# Reading a minibinder interface on a nuclease-like domain

The target is the TNase-like domain of staphylococcal nuclease domain-containing protein 1 from Schizosaccharomyces pombe. The site spans several strands and their neighbouring loops, mixing hydrophobic side chains with charged and polar ones.

Target sequence: KKLNGIVETIRNGDQVRVRLFLSPKQHQLVTISLAGVRCPRSTFTATSPEQTSSEQEPCGDEAKQFVVTRLLQRNVVIELLDLAPNGVSFLGNVLHPAGNIATFLLSSGLGRVADNHISALGPETMQSLRTIERKAKISRLGIWKN

The starting design, a helical minibinder of 71 residues: LSLSSWIRLIQAQAALFRAFGGEDDDDIDDEQAAVIAEIMRRVLRELRRGNTKNAYRVMRRLLREYLRERQ

This is the structural model for those sequences.
């Protein structure tokens, strides 16, 4: 099932906060975890000048920026599939007019297939995502540079 | 799961955040998040079974139990 929304915040390449329009008069901010993809973690903006982030993974900032440039403040369609494993975000597809952002992350080498999403996506969809990931790996894109 | 059931699940989550004095998952600590996650899983299970009224009853019961334990 699909809902319209506007992307307000990008946390990481695989996690966005979307203001969903539930009806003409009701909206709700929710956190969406992208189904089928896991992106490297990006750096945090420190809350004070003395803090440093030690949690950056290679290509994490690139994956976040990829999503920022394409989705931030944009209208999207959200296809809800399940609760995410953490139970407080929703697992879903984020549909850009050009297609599913998760597939673009994979094809650009900016994410890996998330095997633990198979119950939400099913084996055919998971295989399709793995094919996209393999092409990016063969092309040595992003994460796959070596 | 129907669109109306997804909307009910989203609204249930918002109500749970408000019960802990917040508006979203950025406003809660890890213990609160674990409680909300358990309640949400139970609500989703009932909604998938078509038991909309039972989903509401389960949410209210579990939230009440959590609040009682804090006394």
């Amino acid at each position: 099932k699909k809902l319209n929304g506007i992307v307000e915040t990008i946390r990481n390449g695989d996690q966005v906060r979307v203001r969903l329009f539930l009806s003409p008069k009701q909206h709700q901010l929710v956190t969406i975890s992208l189904a089928g993809v896991r992106c490297p973690r990006s750096t945090f903006t420190a809350t004070s000048p003395e803090q440093t982030s030690s949690e950056q993974e290679p290509c994490g900032d690139e994956a976040k920026q990829f999503v920022v440039t394409r989705l931030l403040q944009r209208n999207v369609v959200i296809e809800l599939l399940d609760l995410a494993p953490n139970g407080v975000s929703f697992l879903g597809n984020v549909l850009h007019p050009a297609g599913n952002i998760a597939t673009f992350l994979l094809s650009s080498g900016l994410g890996r297939v998330a095997d633990n999403h198979i119950s939400a996506l099913g084996p055919e969809t998971m295989q399709s995502l793995r094919t996209i990931e393999r092409k990016a790996k063969i092309s040595r894109l992003g994460i796959w540079k070596n | 799961l129907s669109l109306s059931s997804w909307i009910r699940l989203i609204q249930a989550q918002a109500a749970l955040f408000r019960a802990f004095g917040g508006e979203d998952d950025d406003d809660i600590d890890d213990e609160q998040a674990a409680v909300i996650a358990e309640i949400m899983r139970r609500v989703l299970r009932e909604l998938r079974r078509g038991n909309t009224k039972n989903a509401y009853r389960v949410m209210r019961r579990l939230l009440r139990e959590y609040l009682r334990e804090r006394q």

None of these binders has been made or tested, so every structure and outcome is computed rather than measured. Each round applies script-chosen mutations to the running best, initially the starting design.

## 1. Asp26→Trp/Ala37→Thr

Asp26, in the binder's loop, forms salt bridges with target Arg11 and Arg17, while Ala37, on helix 2, rests against target Gly87. The pair is predicted to hurt binding and is dropped. Trp26 lies against target Thr9 and both arginines, and Thr37 hydrogen-bonds to the target's Asn86 backbone. These gains may not repay the lost charge pairing.

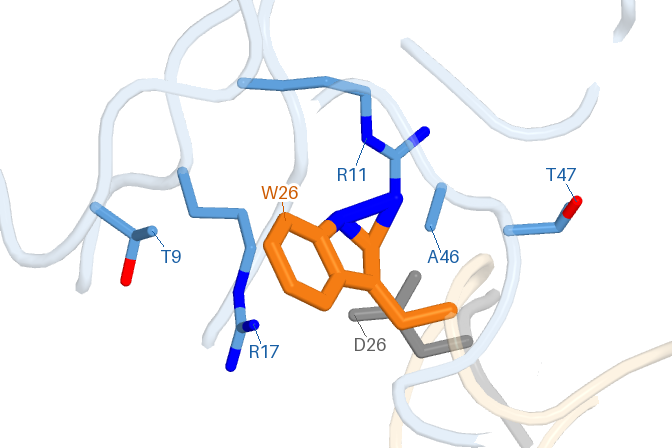
Asp26→Trp, with the old side chain gray, the new one orange, and target residues including Thr9, Arg11 and Arg17 blue. Each close-up shows one of several predicted models, with close polar atoms joined by dashes; the text follows the consensus of the predictions, so the two can differ.

## 2. Asp25→Glu/Arg48→Asn

Loop residue Asp25 pairs with target Arg11 and hydrogen-bonds to Thr31. Arg48, on helix 2, holds target Asp82 and the Leu81 backbone. In the model, these mutations seem to hurt binding slightly. Glu25 keeps the old partners, but Asn48 makes no lasting contact, making it the likelier cause.

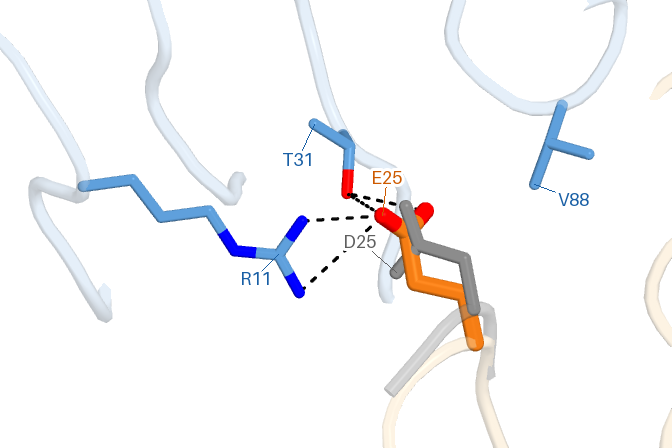
Asp25→Glu beside target Arg11, Thr31 and Val88.

## 3. Asp25→Glu/Ile28→Asp/Leu44→Met

Asp25 again starts on target Arg11 and Thr31, loop residue Ile28 has no regular partner, and helix 2's Leu44 touches target Leu83. This binder is expected to stick less well than the running best. Glu25 switches to target Arg17, binder Asp26 loses target Arg11, and Met44 adds contact with target Asp82. Asp28 stays free, though its charge may unsettle an already acidic loop.

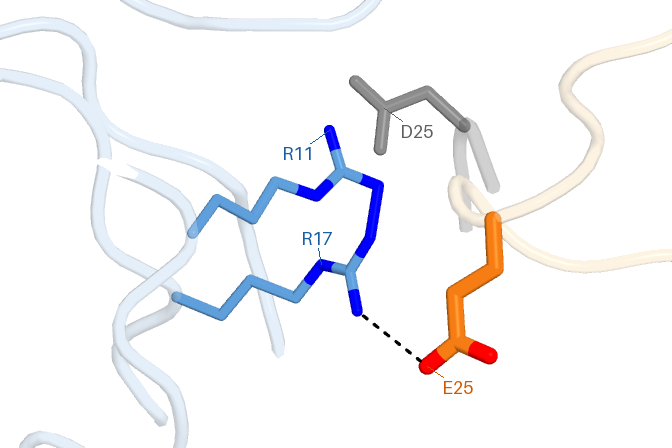
Asp25→Glu near target Arg11 and Arg17, with the old binder superposed on the new pose.

## 4. Leu3→Lys/Gln13→Tyr/Ala14→Asn

Let's turn to helix 1. Binder Leu3 touches target Lys1 and Leu3, Gln13 meets target Phe90 and the Val88 backbone, and Ala14 touches target Gln28. The combination is predicted to hurt binding. Tyr13 and Asn14 add hydrogen bonds to target Thr31 and Gln28, respectively, but Lys3 sits near target Lys1, and repulsion may outweigh those gains.

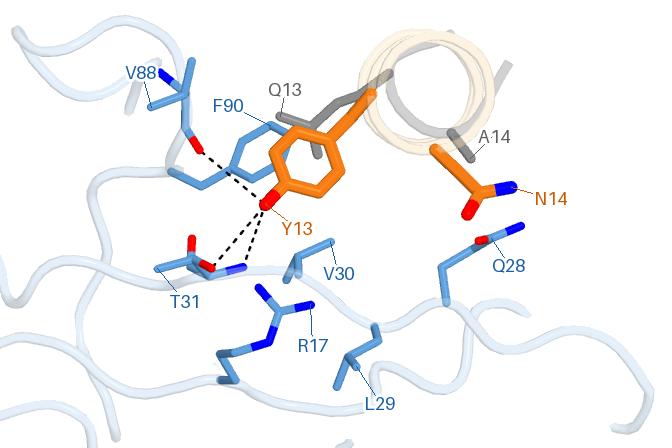
Gln13→Tyr/Ala14→Asn among target Gln28, Val30, Thr31, Val88 and Phe90.

## 5. Gln13→Glu

Gln13, which hydrogen-bonds to the target's Val88 backbone and leans on Phe90, now changes alone. The mutation seems not to matter for modelled binding. Glu13 cannot donate that hydrogen bond but touches both residues, suggesting the bond is dispensable.

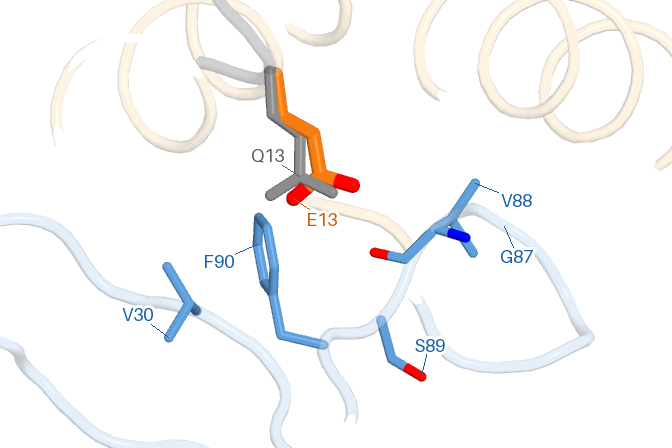
Gln13→Glu beside target Val88 and Phe90.

## 6. Ile10→Tyr

Ile10, on helix 1, nestles among target Leu22, Gln28 and Phe90. The binder bearing tyrosine is predicted to stick far worse than the running best. The ring reaches target Leu20, Val30 and Leu80, but binder Leu3, Gln11 and Ala14 lose contacts. A bulky, polar-tipped side chain probably fits this hydrophobic patch poorly and disturbs the helix's seating.

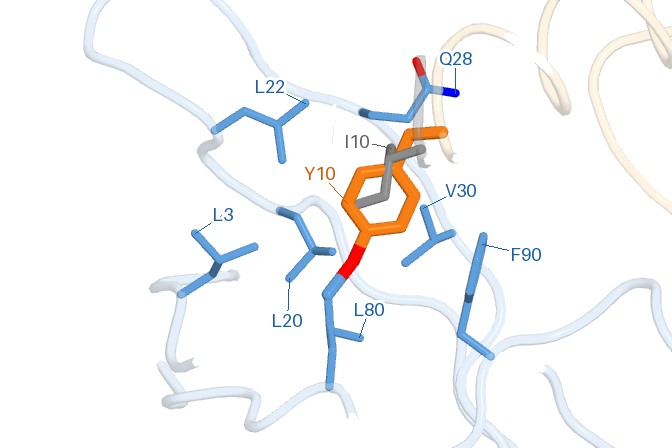
Ile10→Tyr among target Leu20, Leu22, Val30, Leu80 and Phe90.

## 7. Gln13→Val/Asp26→Tyr/Ile36→Val

Gln13 contacts target Val88 and Phe90, Asp26 pairs with target Arg11 and Arg17, and helix 2's Ile36 touches target Val88. Together the mutations leave computed binding about unchanged. Val13 keeps target Phe90, Val36 keeps target Val88, and Tyr26 lies against both arginines, hydrogen-bonding to Arg11. A new salt bridge from binder Glu23 to target Arg19 may offset those lost.

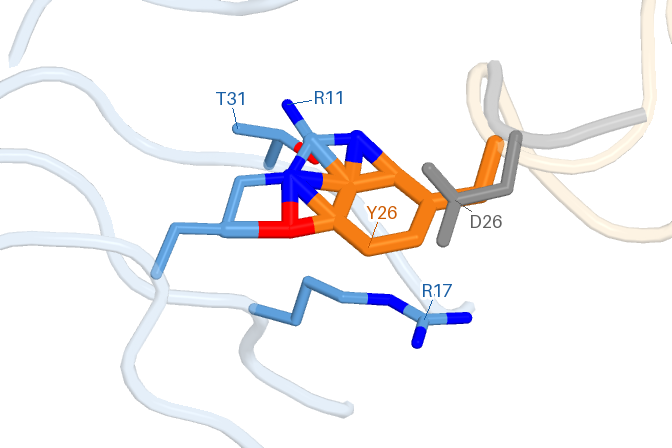
Asp26→Tyr with target Arg11, Arg17 and Thr31.

## 8. Ala33→Leu/Arg48→Asn

Ala33, on helix 2, only grazes target Val88, whereas Arg48 grips target Leu81 and Asp82. The pair seems to weaken predicted binding slightly. Leu33 gains nothing, and Asn48 again lets go. The echo of round 2 suggests a modest contribution from the arginine.

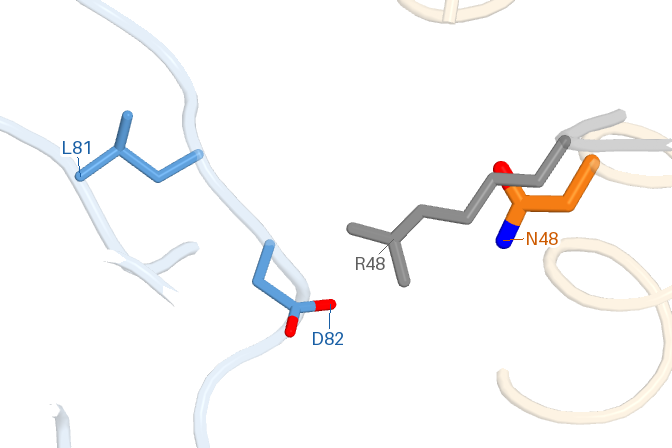
Arg48→Asn opposite target Leu81 and Asp82.

## 9. Gln11→Met/Asp25→Gln

Gln11, on helix 1, hydrogen-bonds to target Gln26, and Asp25 engages target Arg11 and Thr31. This binder is expected to stick about as well as the running best. Met11 settles against target Gln28, and Gln25 against target Arg11 and Val88, so packing may substitute for the polar interactions.

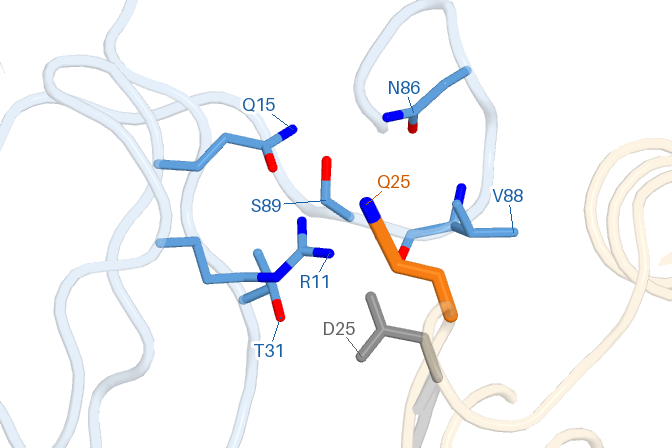
Asp25→Gln near target Arg11, Thr31 and Val88.

## 10. Asp25→His/Ala37→Asp/Met40→Phe

Asp25 holds target Arg11 and Thr31, Ala37 meets target Gly87, and helix 2's Met40 spans target Leu83 and Phe90. These mutations are predicted to hurt binding badly. His25 touches only target Val88, Asp37 puts a charge against target Gly87, and Phe40 hardly reaches target Leu83. Binder Leu9 also leaves target Phe90. Crowding and lost charge pairing are both plausible, and cannot be separated here.

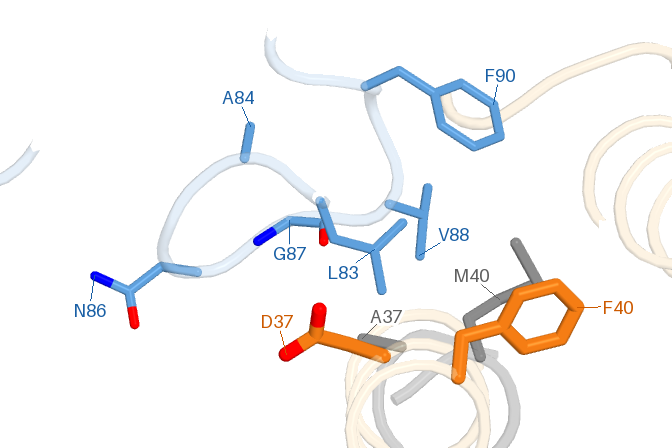
Ala37→Asp/Met40→Phe facing target Leu83, Gly87 and Phe90.

## 11. Trp6→Gln

Trp6, on helix 1, spreads across target Lys1, Leu80, Leu81, Asp82 and Phe90. The mutation seems to help modelled binding and becomes the running best. Gln6 touches target Leu3 and hydrogen-bonds to the Leu80 backbone, while binder Ile10 gains target Leu3 and Leu20. The slimmer amide probably satisfies an exposed strand backbone and lets the helix settle.

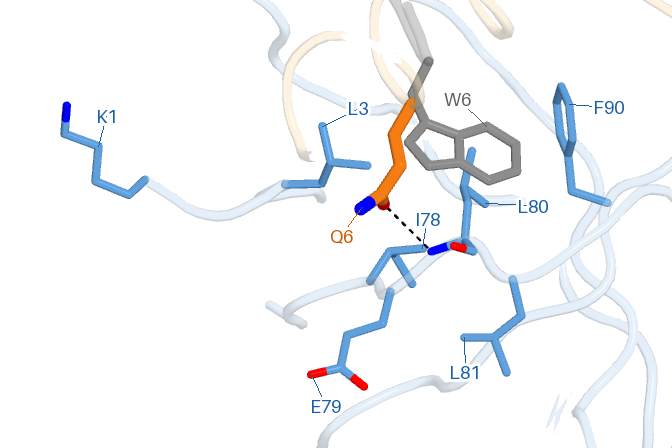
Trp6→Gln among target Lys1, Leu3, Leu80, Leu81 and Phe90.

## 12. Ala14→Thr

Ala14 rests on target Gln28. With threonine, the binder is predicted to stick about as well as the running best, which stays in place. Thr14 adds a hydrogen bond to that glutamine, perhaps worth little more than the bonds to water it replaces.

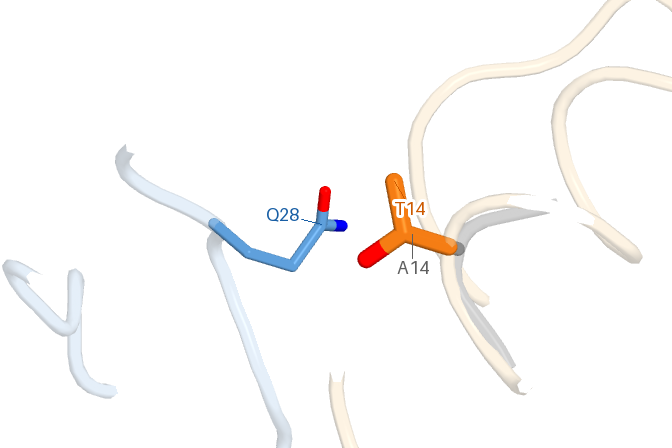
Ala14→Thr beside target Gln28.

## 13. Ala33→Trp

Let's return to Ala33, at the fringe of target Val88. Tryptophan makes no real difference to computed binding. It covers target Asn86 and Val88 and hydrogen-bonds to the Asn86 backbone. However, binder Ile36 loses target Val88 and binder Ile10 loses target Phe90, so the effects may cancel.

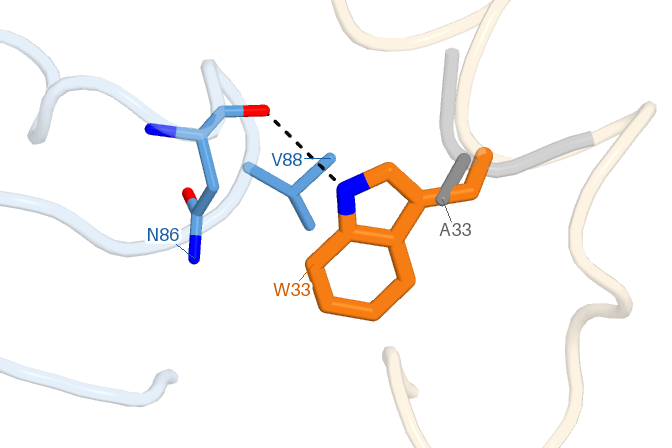
Ala33→Trp with target Asn86 and Val88.

## 14. Asp25→Glu/Asp30→Pro/Met40→Thr

Asp25 now engages target Arg17 as well as Arg11 and Thr31. On helix 2, Asp30 has no stable partner and Met40 touches target Leu83 and Phe90. The set seems not to matter for predicted binding. Glu25 keeps target Arg11 and Thr31, Pro30 stays free, and Thr40 keeps only target Leu83. Binder Ile10 loses some packing, possibly balanced by binder Glu23 pairing with target Arg19.

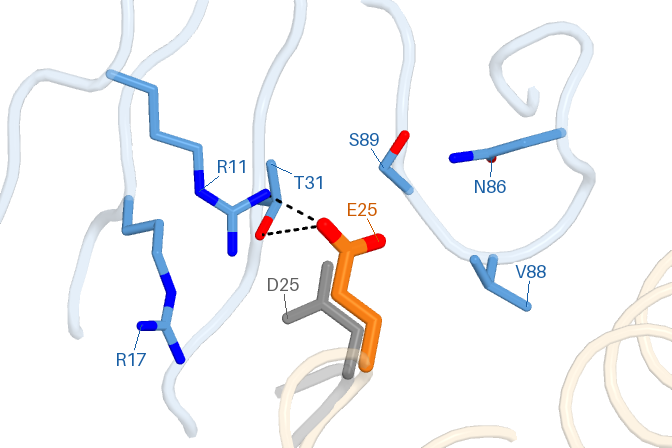
Asp25→Glu among target Arg11, Arg17, Thr31 and Val88.

## 15. Asp25→Glu/Arg42→Ala/Thr52→Pro

Asp25 has the same partners, while neither helix 2's Arg42 nor helix 3's Thr52 consistently touches the target. This binder is expected to stick slightly better than the running best, and all three mutations carry forward. Glu25 holds target Arg11 and Thr31, and Ala42 and Pro52 stay off the interface. The contacts do not explain the gain.

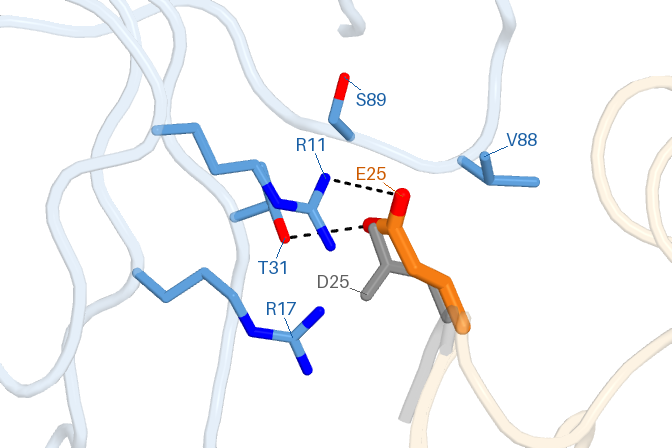
Asp25→Glu near target Arg11, Arg17 and Thr31.

## 16. Gln6→Trp

Gln6 touches target Leu3 and bonds to the Leu80 backbone. Restoring tryptophan is predicted to hurt binding, so glutamine stays. Trp6 regains target Leu81, Asp82 and Phe90, but the backbone bond disappears and binder Ile10 loses target Leu20. As in round 11, a well-placed amide appears to be worth more than a broad ring.

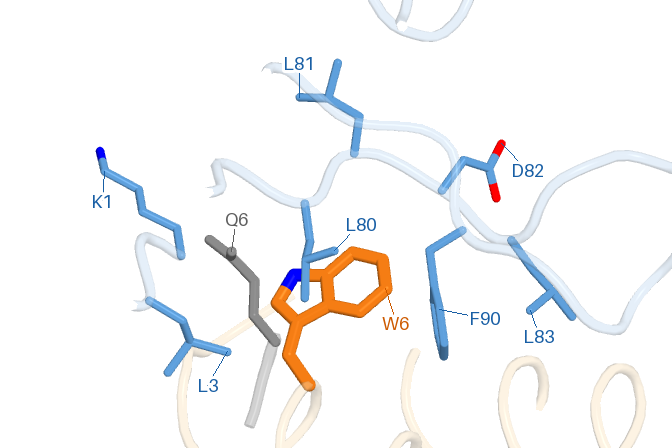
Gln6→Trp among target Leu3, Leu80, Leu81, Asp82 and Phe90.

## 17. Leu9→Lys

Leu9, on helix 1, lies against target Phe90. Lysine seems to hurt predicted binding severely. The binder can no longer be placed reliably, so there are no trustworthy contacts to describe. The likely problem is the cost of burying a charge against a hydrophobic surface.

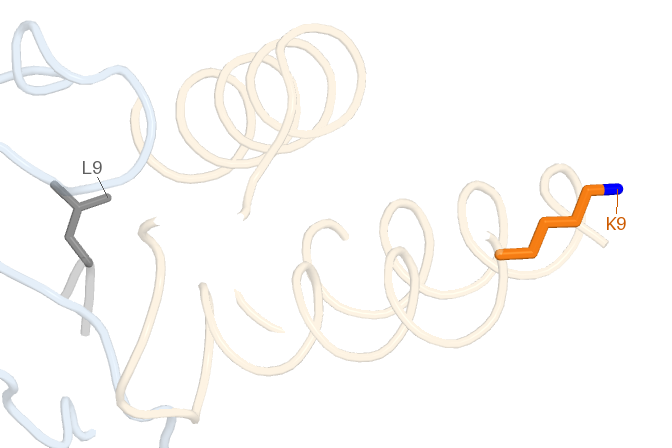
Leu9→Lys, with the old binder superposed on the new pose and no target residue near enough to draw.

## 18. Asp24→Thr/Met40→Ser

Loop residue Asp24 forms a salt bridge with target Arg17, and Met40 touches target Leu83 and Phe90. The binder bearing both mutations is predicted to stick better than the running best and replaces it. Thr24 hydrogen-bonds to target Arg17 and adds packing against Leu29, while Ser40 keeps target Leu83. Binder Gln13 moves its hydrogen bond to the target's Gly87 backbone. A snugger loop or less bulk on helix 2 could be responsible, as neither mutation is tried alone.

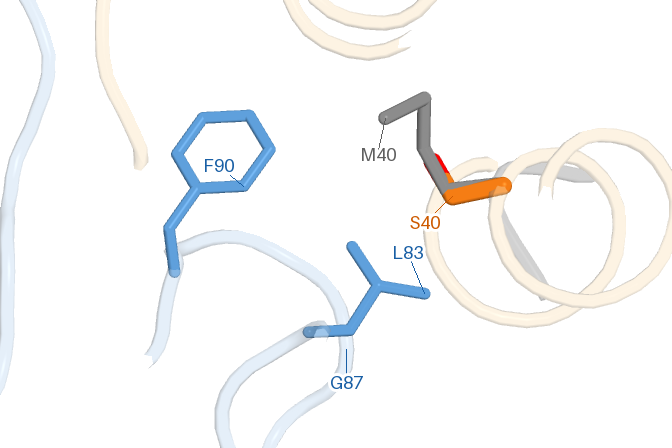
Met40→Ser facing target Leu83, Gly87 and Phe90.

## 19. Gln13→Phe/Phe17→Met

Gln13 now contacts target Gly87, Val88 and Phe90, and Phe17, a turn along helix 1, touches target Val88. The pair leaves computed binding about the same and is not kept. Phe13 spreads over target Gln28, Val30, Val88 and Phe90, while Met17 merely brushes target Gln28. Packing gained at one position may just replace contacts lost elsewhere.

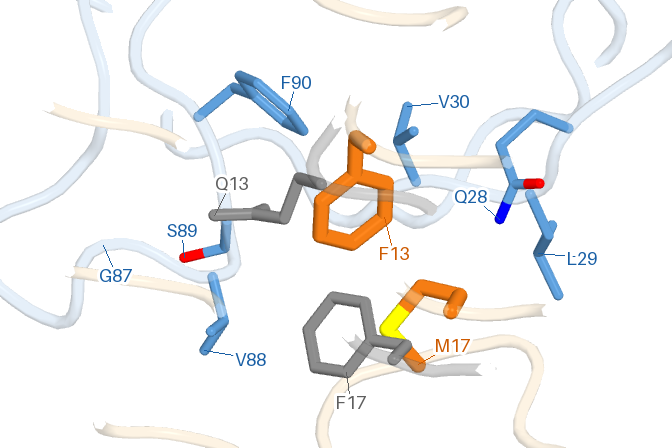
Gln13→Phe/Phe17→Met among target Gln28, Val30, Val88 and Phe90.

## The final design and what this target wants

The overall best comes from round 18 and carries Trp6→Gln/Asp24→Thr/Asp25→Glu/Met40→Ser/Arg42→Ala/Thr52→Pro. It is predicted to bind far better than the start, with a confidently modelled interface.

Final sequence: LSLSSQIRLIQAQAALFRAFGGETEDDIDDEQAAVIAEISRAVLRELRRGNPKNAYRVMRRLLREYLRERQ

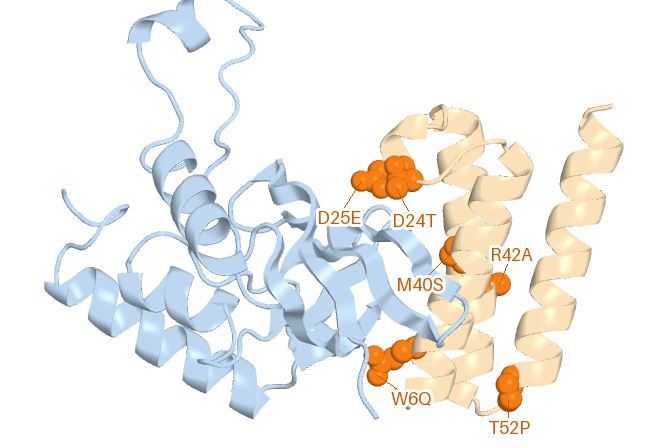
The final complex, with the target pale blue, the binder pale orange and the side chains that differ from the start as orange spheres.

The predictions favor aliphatic side chains at binder positions 9 and 10, covering the hydrophobic surface around target Leu22, Leu80 and Phe90. Lysine at 9 and tyrosine at 10 are each very costly. At position 6 they favor glutamine, which bonds to the target's Leu80 backbone, over tryptophan, a preference seen in both directions.

In the binder's loop, the favored arrangement is Thr24, Glu25 and Asp26, polar and acidic side chains facing target Arg11, Arg17 and Thr31, although individual salt bridges appear replaceable. Along helix 2, the best model has small residues at 37 and 40, leucine at 44 against target Leu83, and arginine at 48 paired with target Asp82. These preferences come from combined mutations and are less certain, as are the warnings against lysine at binder position 3, aspartate at 37 and phenylalanine at 40.

Binder positions 11, 13, 14 and 33 tolerate some change without predicted gain. Throughout, the predictions favor side chains that fit without displacing their neighbours over those that simply touch more of the target.